# Recognition of a Bacterial Sulfurtransferase by a Helical Minibinder

Target, a bacterial sulfurtransferase: MSDAPIDQNTGLPEDYGFREEDEITPRETKRRLDASDGLVVIDCREDDELQTSKLDQAVHIPLGRLVNEVDDVADDLPSGKDTPTVILCRTGRRSLMAALALRRMGFTDIKSVAGGIDLWARDIDTTLKRY

Starting binder: QLKAEDLADYLKSYKGKPLSKEELSALQKRIFKILEDIFDGEDPYSKDGREAFREFVEKIQSIFEPLIKENRRRRRERRRRRRRRRR

Predicted structure:
Amino acid sequence: MSDAPIDQNTGLPEDYGFREEDEITPRETKRRLDASDGLVVIDCREDDELQTSKLDQAVHIPLGRLVNEVDDVADDLPSGKDTPTVILCRTGRRSLMAALALRRMGFTDIKSVAGGIDLWARDIDTTLKRY
Amino acid sequence: QLKAEDLADYLKSYKGKPLSKEELSALQKRIFKILEDIFDGEDPYSKDGREAFREFVEKIQSIFEPLIKENRRRRRERRRRRRRRRR
């Protein structure tokens, strides 16, 4: 569990090293969800992690299924592999791996949520339990 | 410390090996567990740690993705052969 200070202008930990081509901030994710502009959030954590905290708007697809069954996952999305999609995990590691893998498998608009649900719980929704 | 090279060598041992859908899922779960263990205790938000993790991921994916694609190709080929035999 990280307690690194959050930059108030970005909502990211100081000196985070954000890469816009691969990542989206929790704040921008929240903005797009609130705007209902077609963004799909996939939570790629294991089942037991969702018992601690979860985003109700996220679709739960564990990492192994997400990457190993990518065509089936895409078939369930509104625009297939062109669906604007972001991947969420605990702290951004698994989701970065998933986002890069799905991009190589044909997803055209996919990013990882920076800092995962941990940063989301710090900067977006403080009622969520961190672990 | 376990290194990207050790994990890469482990993955290459599966080159050409036909894996079921279940076996691939188990392998992916094991790979992610190994990566989690390598980075256990590191601040997930530190710039240097994140850059190291990203480099690791890129190397592993360059090895792992072709193995997944080859096994998916073999599974589709076997399904097509079974359909032809039923005719």

No binding was measured for any design here; the structures, and the effects attributed to each edit, are all the output of a model that predicts structure.

## 1. Q61H and R72E

Q61H and R72E are predicted to leave binding to the target unchanged, so the starting design stays the current lead. Gln61, in the binder's third helix, hydrogen-bonds to the backbone of the target's Met97 and packs against Leu100 and Ala101. His61 keeps all of this and also touches Met97 and Arg104. Farther along the helix, Glu72 gains hydrogen bonds to the target's backbone at Glu69, Val70 and Asp71, but its negative charge lies close to Asp71 and Asp72. That repulsion may offset the gains.

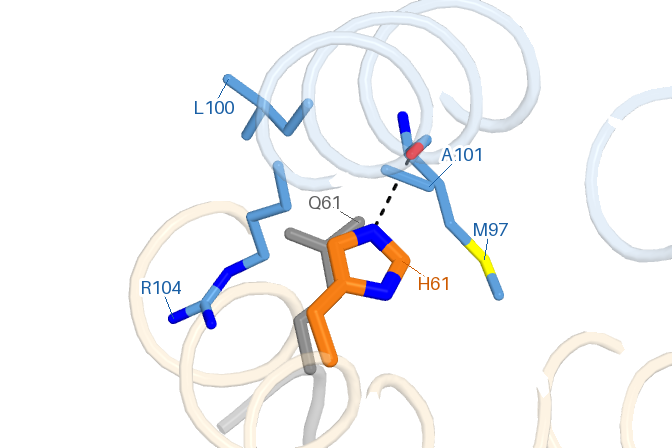
Q61H beside the target's Met97, Leu100, Ala101 and Arg104, with the old side chain in gray, the new one in orange and the target's residues in blue. In every panel, a dashed line is a polar contact in that particular model; the text follows the consensus of the predictions, so the two can differ.

## 2. F32Y and F53E

Predicted affinity after F32Y and F53E stands far below that of the current lead, and neither edit is kept. In the lead, Phe32 on the second helix packs against the target's Leu63 and Met97, while Phe53 on the third helix lies against Arg93. The model does not place this variant reliably, so its new contacts cannot be read. A likely reason is polarity: a hydroxyl and a full charge replace purely hydrophobic surface. The pair does not show which edit costs more.

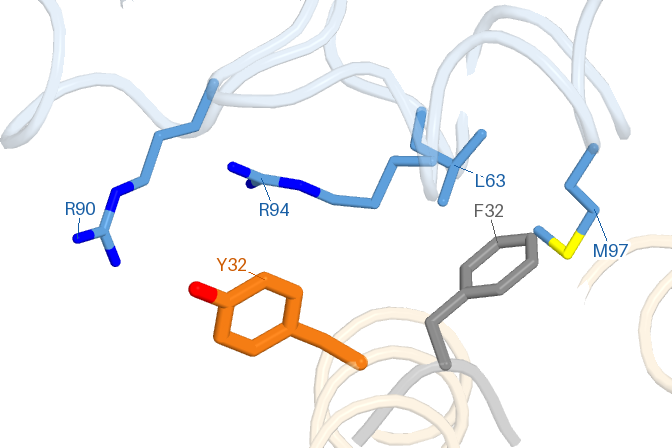
F32Y, with the target's Leu63, Arg90, Arg94 and Met97.

## 3. R50I and E65I

Predicted binding to the target after R50I and E65I: unchanged, tentatively. The current lead stays as it was. Arg50, on the third helix, hydrogen-bonds to the target's Tyr16 and forms a salt bridge with Glu23; Ile50 keeps only the packing on Tyr16. Glu65 gives up its salt bridge with the target's Arg104, but Ile65 packs against Ala101, Arg104 and Met105. The added hydrophobic contact at 65 may compensate for the lost polar ones.

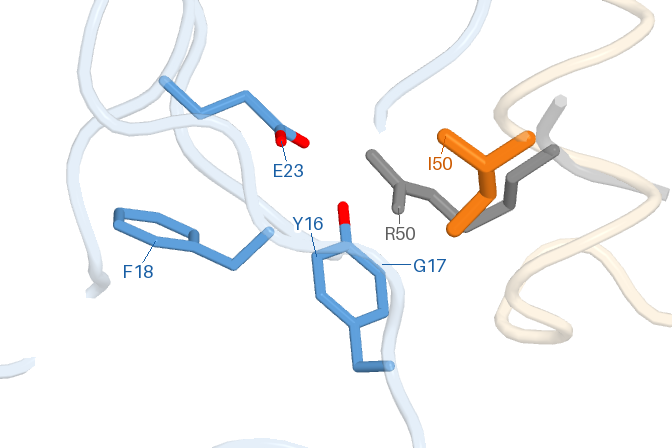
R50I, with the target's Tyr16, Gly17, Phe18 and Glu23.

## 4. K47G and E51P

K47G and E51P are predicted to weaken binding to the target by a wide margin, and the current lead is retained. Both positions lie in the early part of the third helix, where Lys47 packs on the target's Asp15 and Gly17 and Glu51 forms a salt bridge with Arg19. The variant has no dependable predicted pose. Glycine loosens helices and proline interrupts them, so damage to the helix itself is a plausible cause, beyond the loss of two side chains.

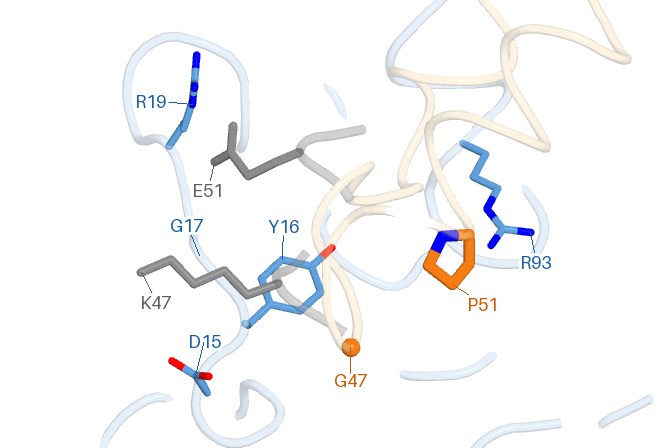
K47G and E51P, laid onto the earlier design's pose, with the target's Asp15, Tyr16, Gly17, Arg19 and Arg93.

## 5. K21L and Q28R

Affinity after K21L and Q28R is predicted to stand level with that of the current lead, which does not change. Both edits are on the second helix. Lys21 rests against the target's Glu69, and Leu21 finds no lasting partner. Gln28 packs on Val67; Arg28 does the same and adds a hydrogen bond to that residue's backbone. A modest gain at 28 may balance the loss at 21, though the binder's Gln61 also shifts its contacts.

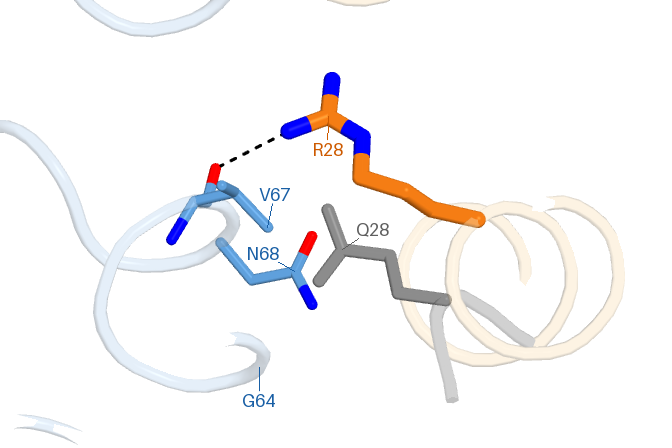
Q28R, with the target's Gly64, Val67 and Asn68.

## 6. K29T and E58L

Predicted binding to the target after K29T and E58L: improved, tentatively. Both edits are carried forward in a new current lead. Lys29, on the second helix, only grazes the target's Glu46, whereas Thr29 hydrogen-bonds to Asn68. Glu58, on the third helix, has no stable partner, whereas Leu58 packs on Leu100. Pairing a hydrophobic side chain with a hydrophobic residue probably helps, but the edits came together and the credit cannot be divided.

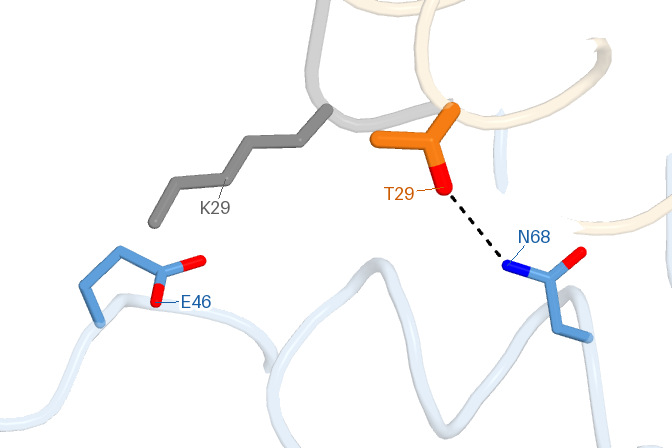
K29T, with the target's Glu46 and Asn68.

## 7. L24Q and R54Q

L24Q and R54Q are predicted to weaken binding to the target severely, and the current lead stands. Leu24, on the second helix, sits at the margin of the target's Asn68. Arg54, on the third, has more to lose: it forms a salt bridge with Asp22 and packs on Arg19 and Leu96, despite the like charge of Arg19. No trustworthy pose emerges for the variant. Glutamine is neutral and cannot replace the salt bridge, which may account for part of the drop.

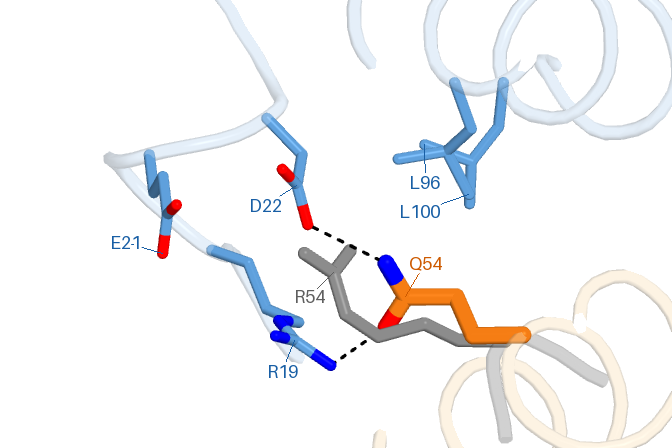
R54Q, with the target's Arg19, Glu21, Asp22, Leu96 and Leu100.

## 8. F32L and L35H

Predicted affinity after F32L and L35H stands level with that of the current lead, so neither edit is adopted. On the second helix, Phe32 packs against the target's Leu63, Val67 and Met97; the smaller Leu32 keeps Leu63 and Met97 but releases Val67. His35 still packs on Met97, as Leu35 did. Leucine remains hydrophobic, which may be why this change at 32 is tolerated.

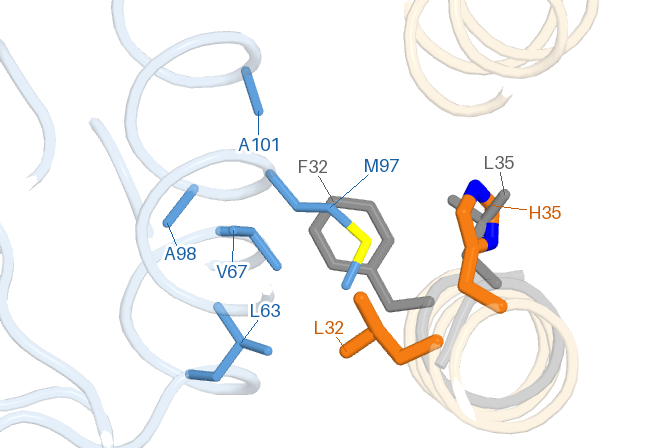
F32L and L35H, with the target's Leu63, Val67, Met97, Ala98 and Ala101.

## 9. Q61L and P66E

Predicted binding to the target after Q61L and P66E: improved, tentatively. The pair joins the current lead. Leu61 gives up the hydrogen bond that Gln61 makes to the backbone of the target's Met97, yet still packs on Leu100, Ala101 and Arg104. Position 66, farther along the third helix, has no steady target contact before or after. A hydrophobic side chain plausibly suits Leu100 and Ala101 better than a polar one, but P66E was not tested apart.

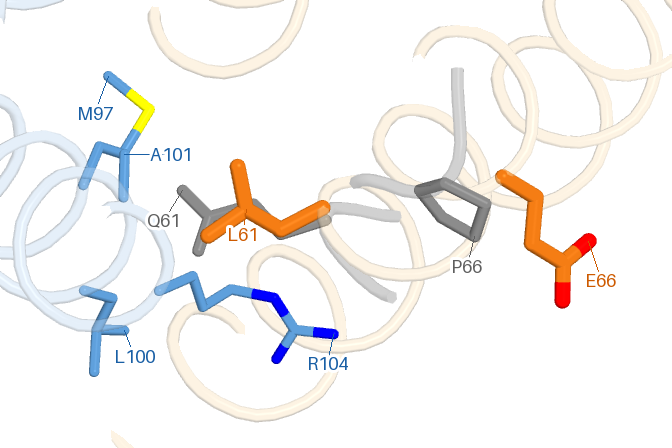
Q61L and P66E, with the target's Met97, Leu100, Ala101 and Arg104.

## 10. F32L and F39Y

F32L and F39Y are predicted to leave binding to the target unchanged, and the current lead keeps both phenylalanines. Phe32 now reaches the target's Leu63, Val67, Met97 and Ala101; Leu32 holds only Val67 and Met97. Tyr39, at the end of the second helix, matches Phe39, packing on Arg93 while its backbone hydrogen-bonds to the same residue. Tyrosine preserves the aromatic ring, a likely reason that contact survives.

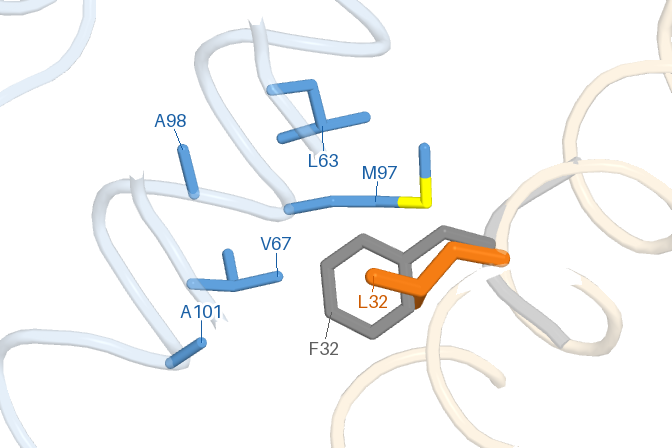
F32L, with the target's Leu63, Val67, Met97, Ala98 and Ala101.

## 11. L35I and E51Q

Affinity after L35I and E51Q is predicted to stand above that of the current lead, and both edits are carried forward. Ile35 packs on the target's Met97 just as Leu35 did. Gln51, on the third helix, loses the salt bridge between Glu51 and the target's Arg19 and stays only marginally in reach. The binder's Glu36 also loses its salt bridge with Arg94. These contacts do not explain the gain.

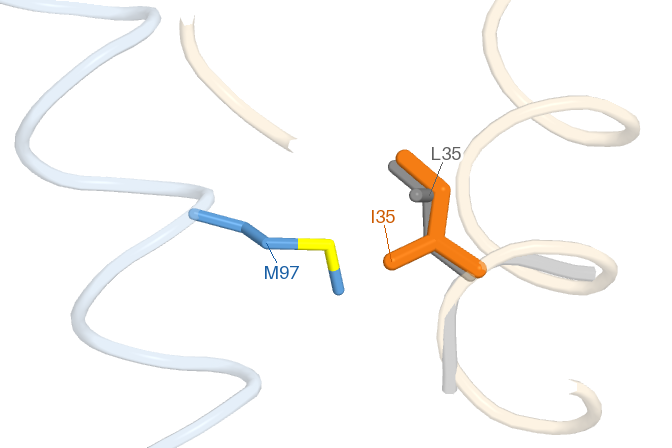
L35I, with the target's Met97.

## 12. Q28D and R50K

Predicted binding to the target after Q28D and R50K: much reduced, tentatively. The current lead is kept. Gln28 hydrogen-bonds to the backbone of the target's Val67 and to Asn68, and packs on Val67; Asp28 is left at the edge of Asn68. Lys50 keeps the salt bridge with Glu23 but loses the hydrogen bond to Tyr16's side chain. Since R50I was tolerated earlier, the shorter, charged Asp28 is the likelier culprit, though the pair was not separated.

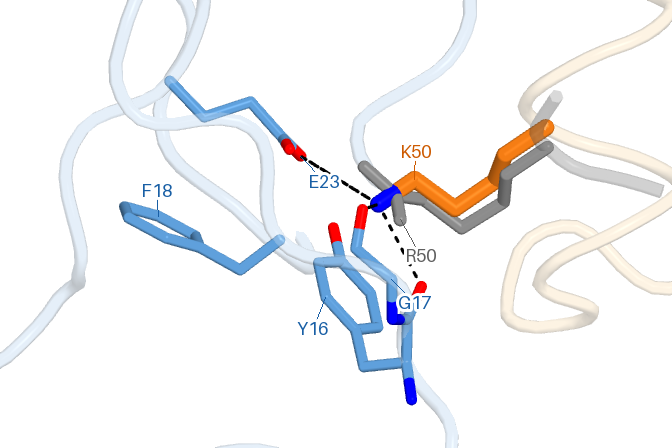
R50K, with the target's Tyr16, Gly17, Phe18 and Glu23.

## 13. S25A and S62D

S25A and S62D are predicted to leave binding to the target unchanged, so the current lead remains. Residue 25, on the second helix, packs on the target's Asn68 and hydrogen-bonds to it through the binder's backbone; alanine retains both contacts, as a backbone bond does not need serine's hydroxyl. On the third helix, Asp62 gains a salt bridge with Arg104, which Ser62 only skirts, without a predicted benefit.

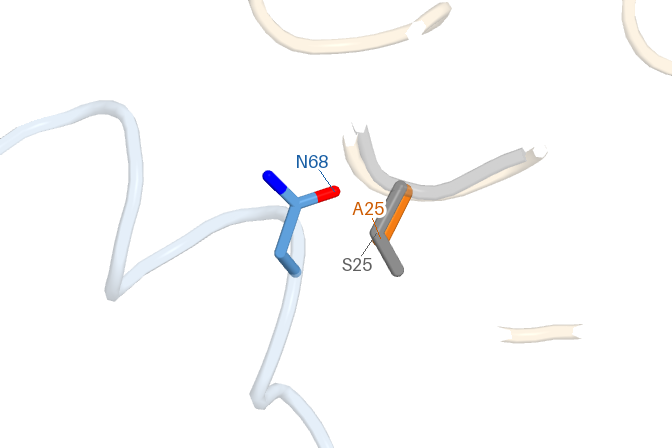
S25A, with the target's Asn68.

## 14. E65D and I68R

Predicted affinity after E65D and I68R stands level with that of the current lead, and neither edit is taken up. Asp65 preserves the salt bridge that Glu65 makes with the target's Arg104, as expected from its equal charge. Near the end of the interface, Ile68 has no steady partner, and Arg68 merely comes near Met105.

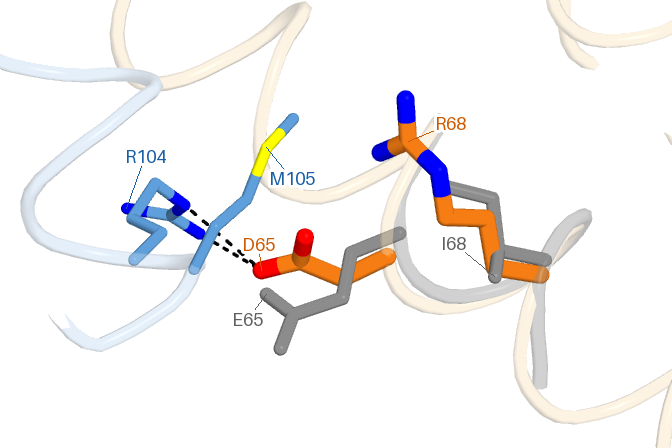
E65D and I68R, with the target's Arg104 and Met105.

## 15. S25A and D40E

Predicted binding to the target after S25A and D40E: unchanged, tentatively. The current lead carries on without them. Ala25 again keeps its packing and backbone hydrogen bond with the target's Asn68. In the loop after the second helix, Glu40 is as peripheral to Arg93 as Asp40 was, and the charge is the same, so little change is to be expected.

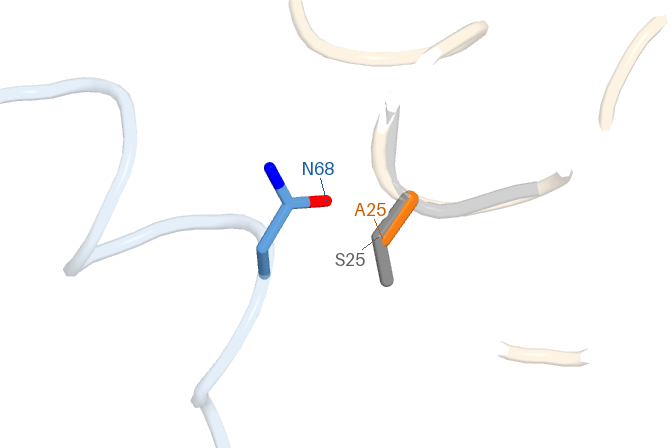
S25A, with the target's Asn68.

## 16. S62D and E65S

S62D and E65S are predicted to leave binding to the target unchanged, and the current lead is not altered. The salt bridge with the target's Arg104 moves from Glu65 to Asp62, while Ser65 is left at its fringe. One acidic residue may stand in for the other, being close by on the same helix. Phe32 also loses its contact with Ala101.

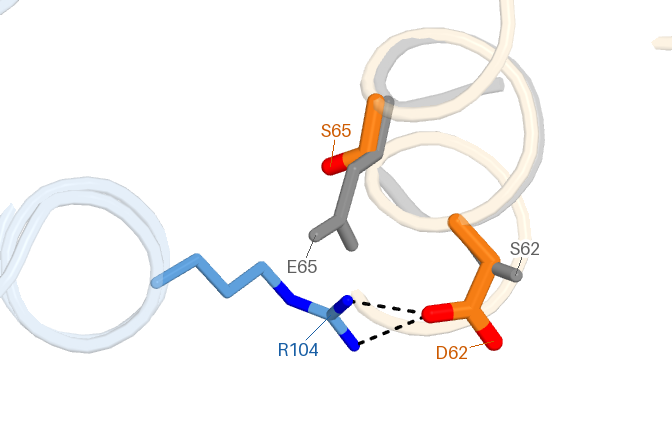
S62D and E65S, with the target's Arg104.

## 17. E42L and E65T

Affinity after E42L and E65T is predicted to stand level with that of the current lead, which is retained. Position 42, in the loop, hydrogen-bonds to the target's Arg93 through the binder's backbone, and Leu42 does so too. Thr65 loses the salt bridge with Arg104, and no new acidic residue replaces it. That bridge is therefore probably a minor contributor.

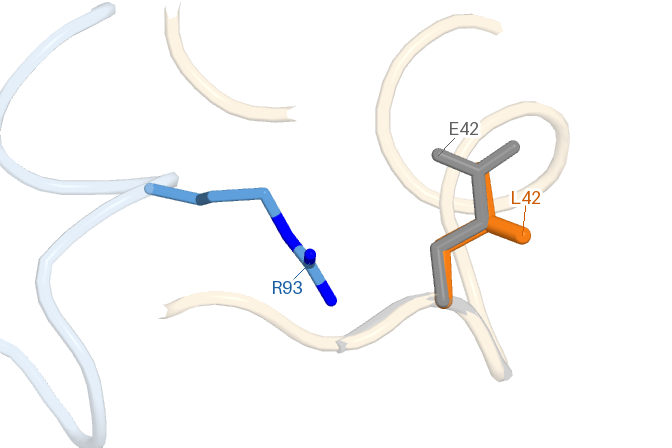
E42L, with the target's Arg93.

## 18. Q51V and L61E

Predicted binding to the target after Q51V and L61E: reduced, tentatively. The current lead is kept. Val51 is as marginal to the target's Arg19 as Gln51 was. Glu61 forms a salt bridge with Arg104 but abandons the packing of Leu61 on Leu100 and Ala101, while Glu65 loses its own salt bridge with Arg104. Trading hydrophobic contact for charge is a plausible cause, although Q51V accompanies it.

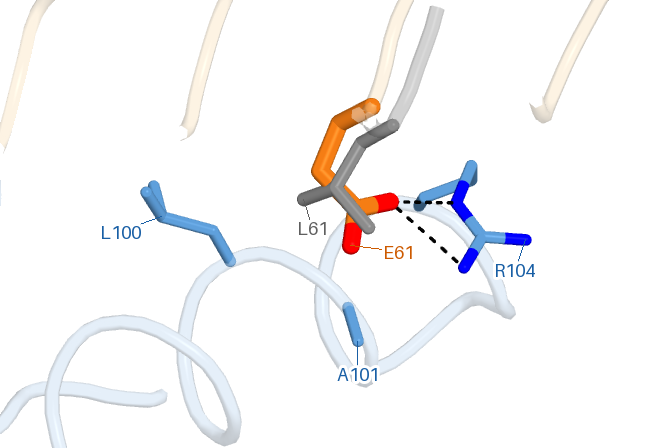
L61E, with the target's Leu100, Ala101 and Arg104.

## The best design

The last current lead is the best overall, predicted to bind far better than the starting design. It carries K29T, L35I, E51Q, E58L, Q61L and P66E.

Final binder: QLKAEDLADYLKSYKGKPLSKEELSALQTRIFKIIEDIFDGEDPYSKDGRQAFREFVLKILSIFEELIKENRRRRRERRRRRRRRRR

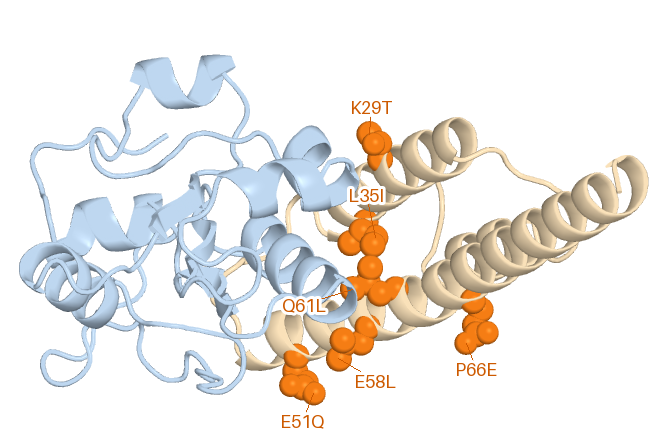
The whole final complex, with the target in pale blue, the binder in pale orange and the side chains that differ from the start shown as orange spheres.

## What this target wants from a binder

The predictions favor a hydrophobic stripe across the binder's second and third helices, facing the target's Leu63, Val67, Met97, Leu100 and Ala101. Positions 32, 35, 53, 57, 58 and 61 carry it. Phenylalanine or leucine serves at 32, and leucine looks best at 61, where glutamate came with a loss. Position 35 accepts leucine, isoleucine or histidine. Charge at 53 is best avoided, though F53E was tried only beside F32Y.

Around this stripe, polar contacts need matching. Arg54 should probably stay to meet the target's Asp22. At 28, glutamine or arginine suits Val67 and Asn68, while aspartate is suspect. Arg50 makes good contacts with Tyr16 and Glu23, yet isoleucine was tolerated there. Tyr45 reaches Asp118 and the backbone of Gly115, but was never varied.

Positions 25, 42 and 65 are forgiving, and an extra salt bridge to Arg104 brings no predicted gain. Glycine and proline early in the third helix are best avoided, since the one variant that combined them fell sharply.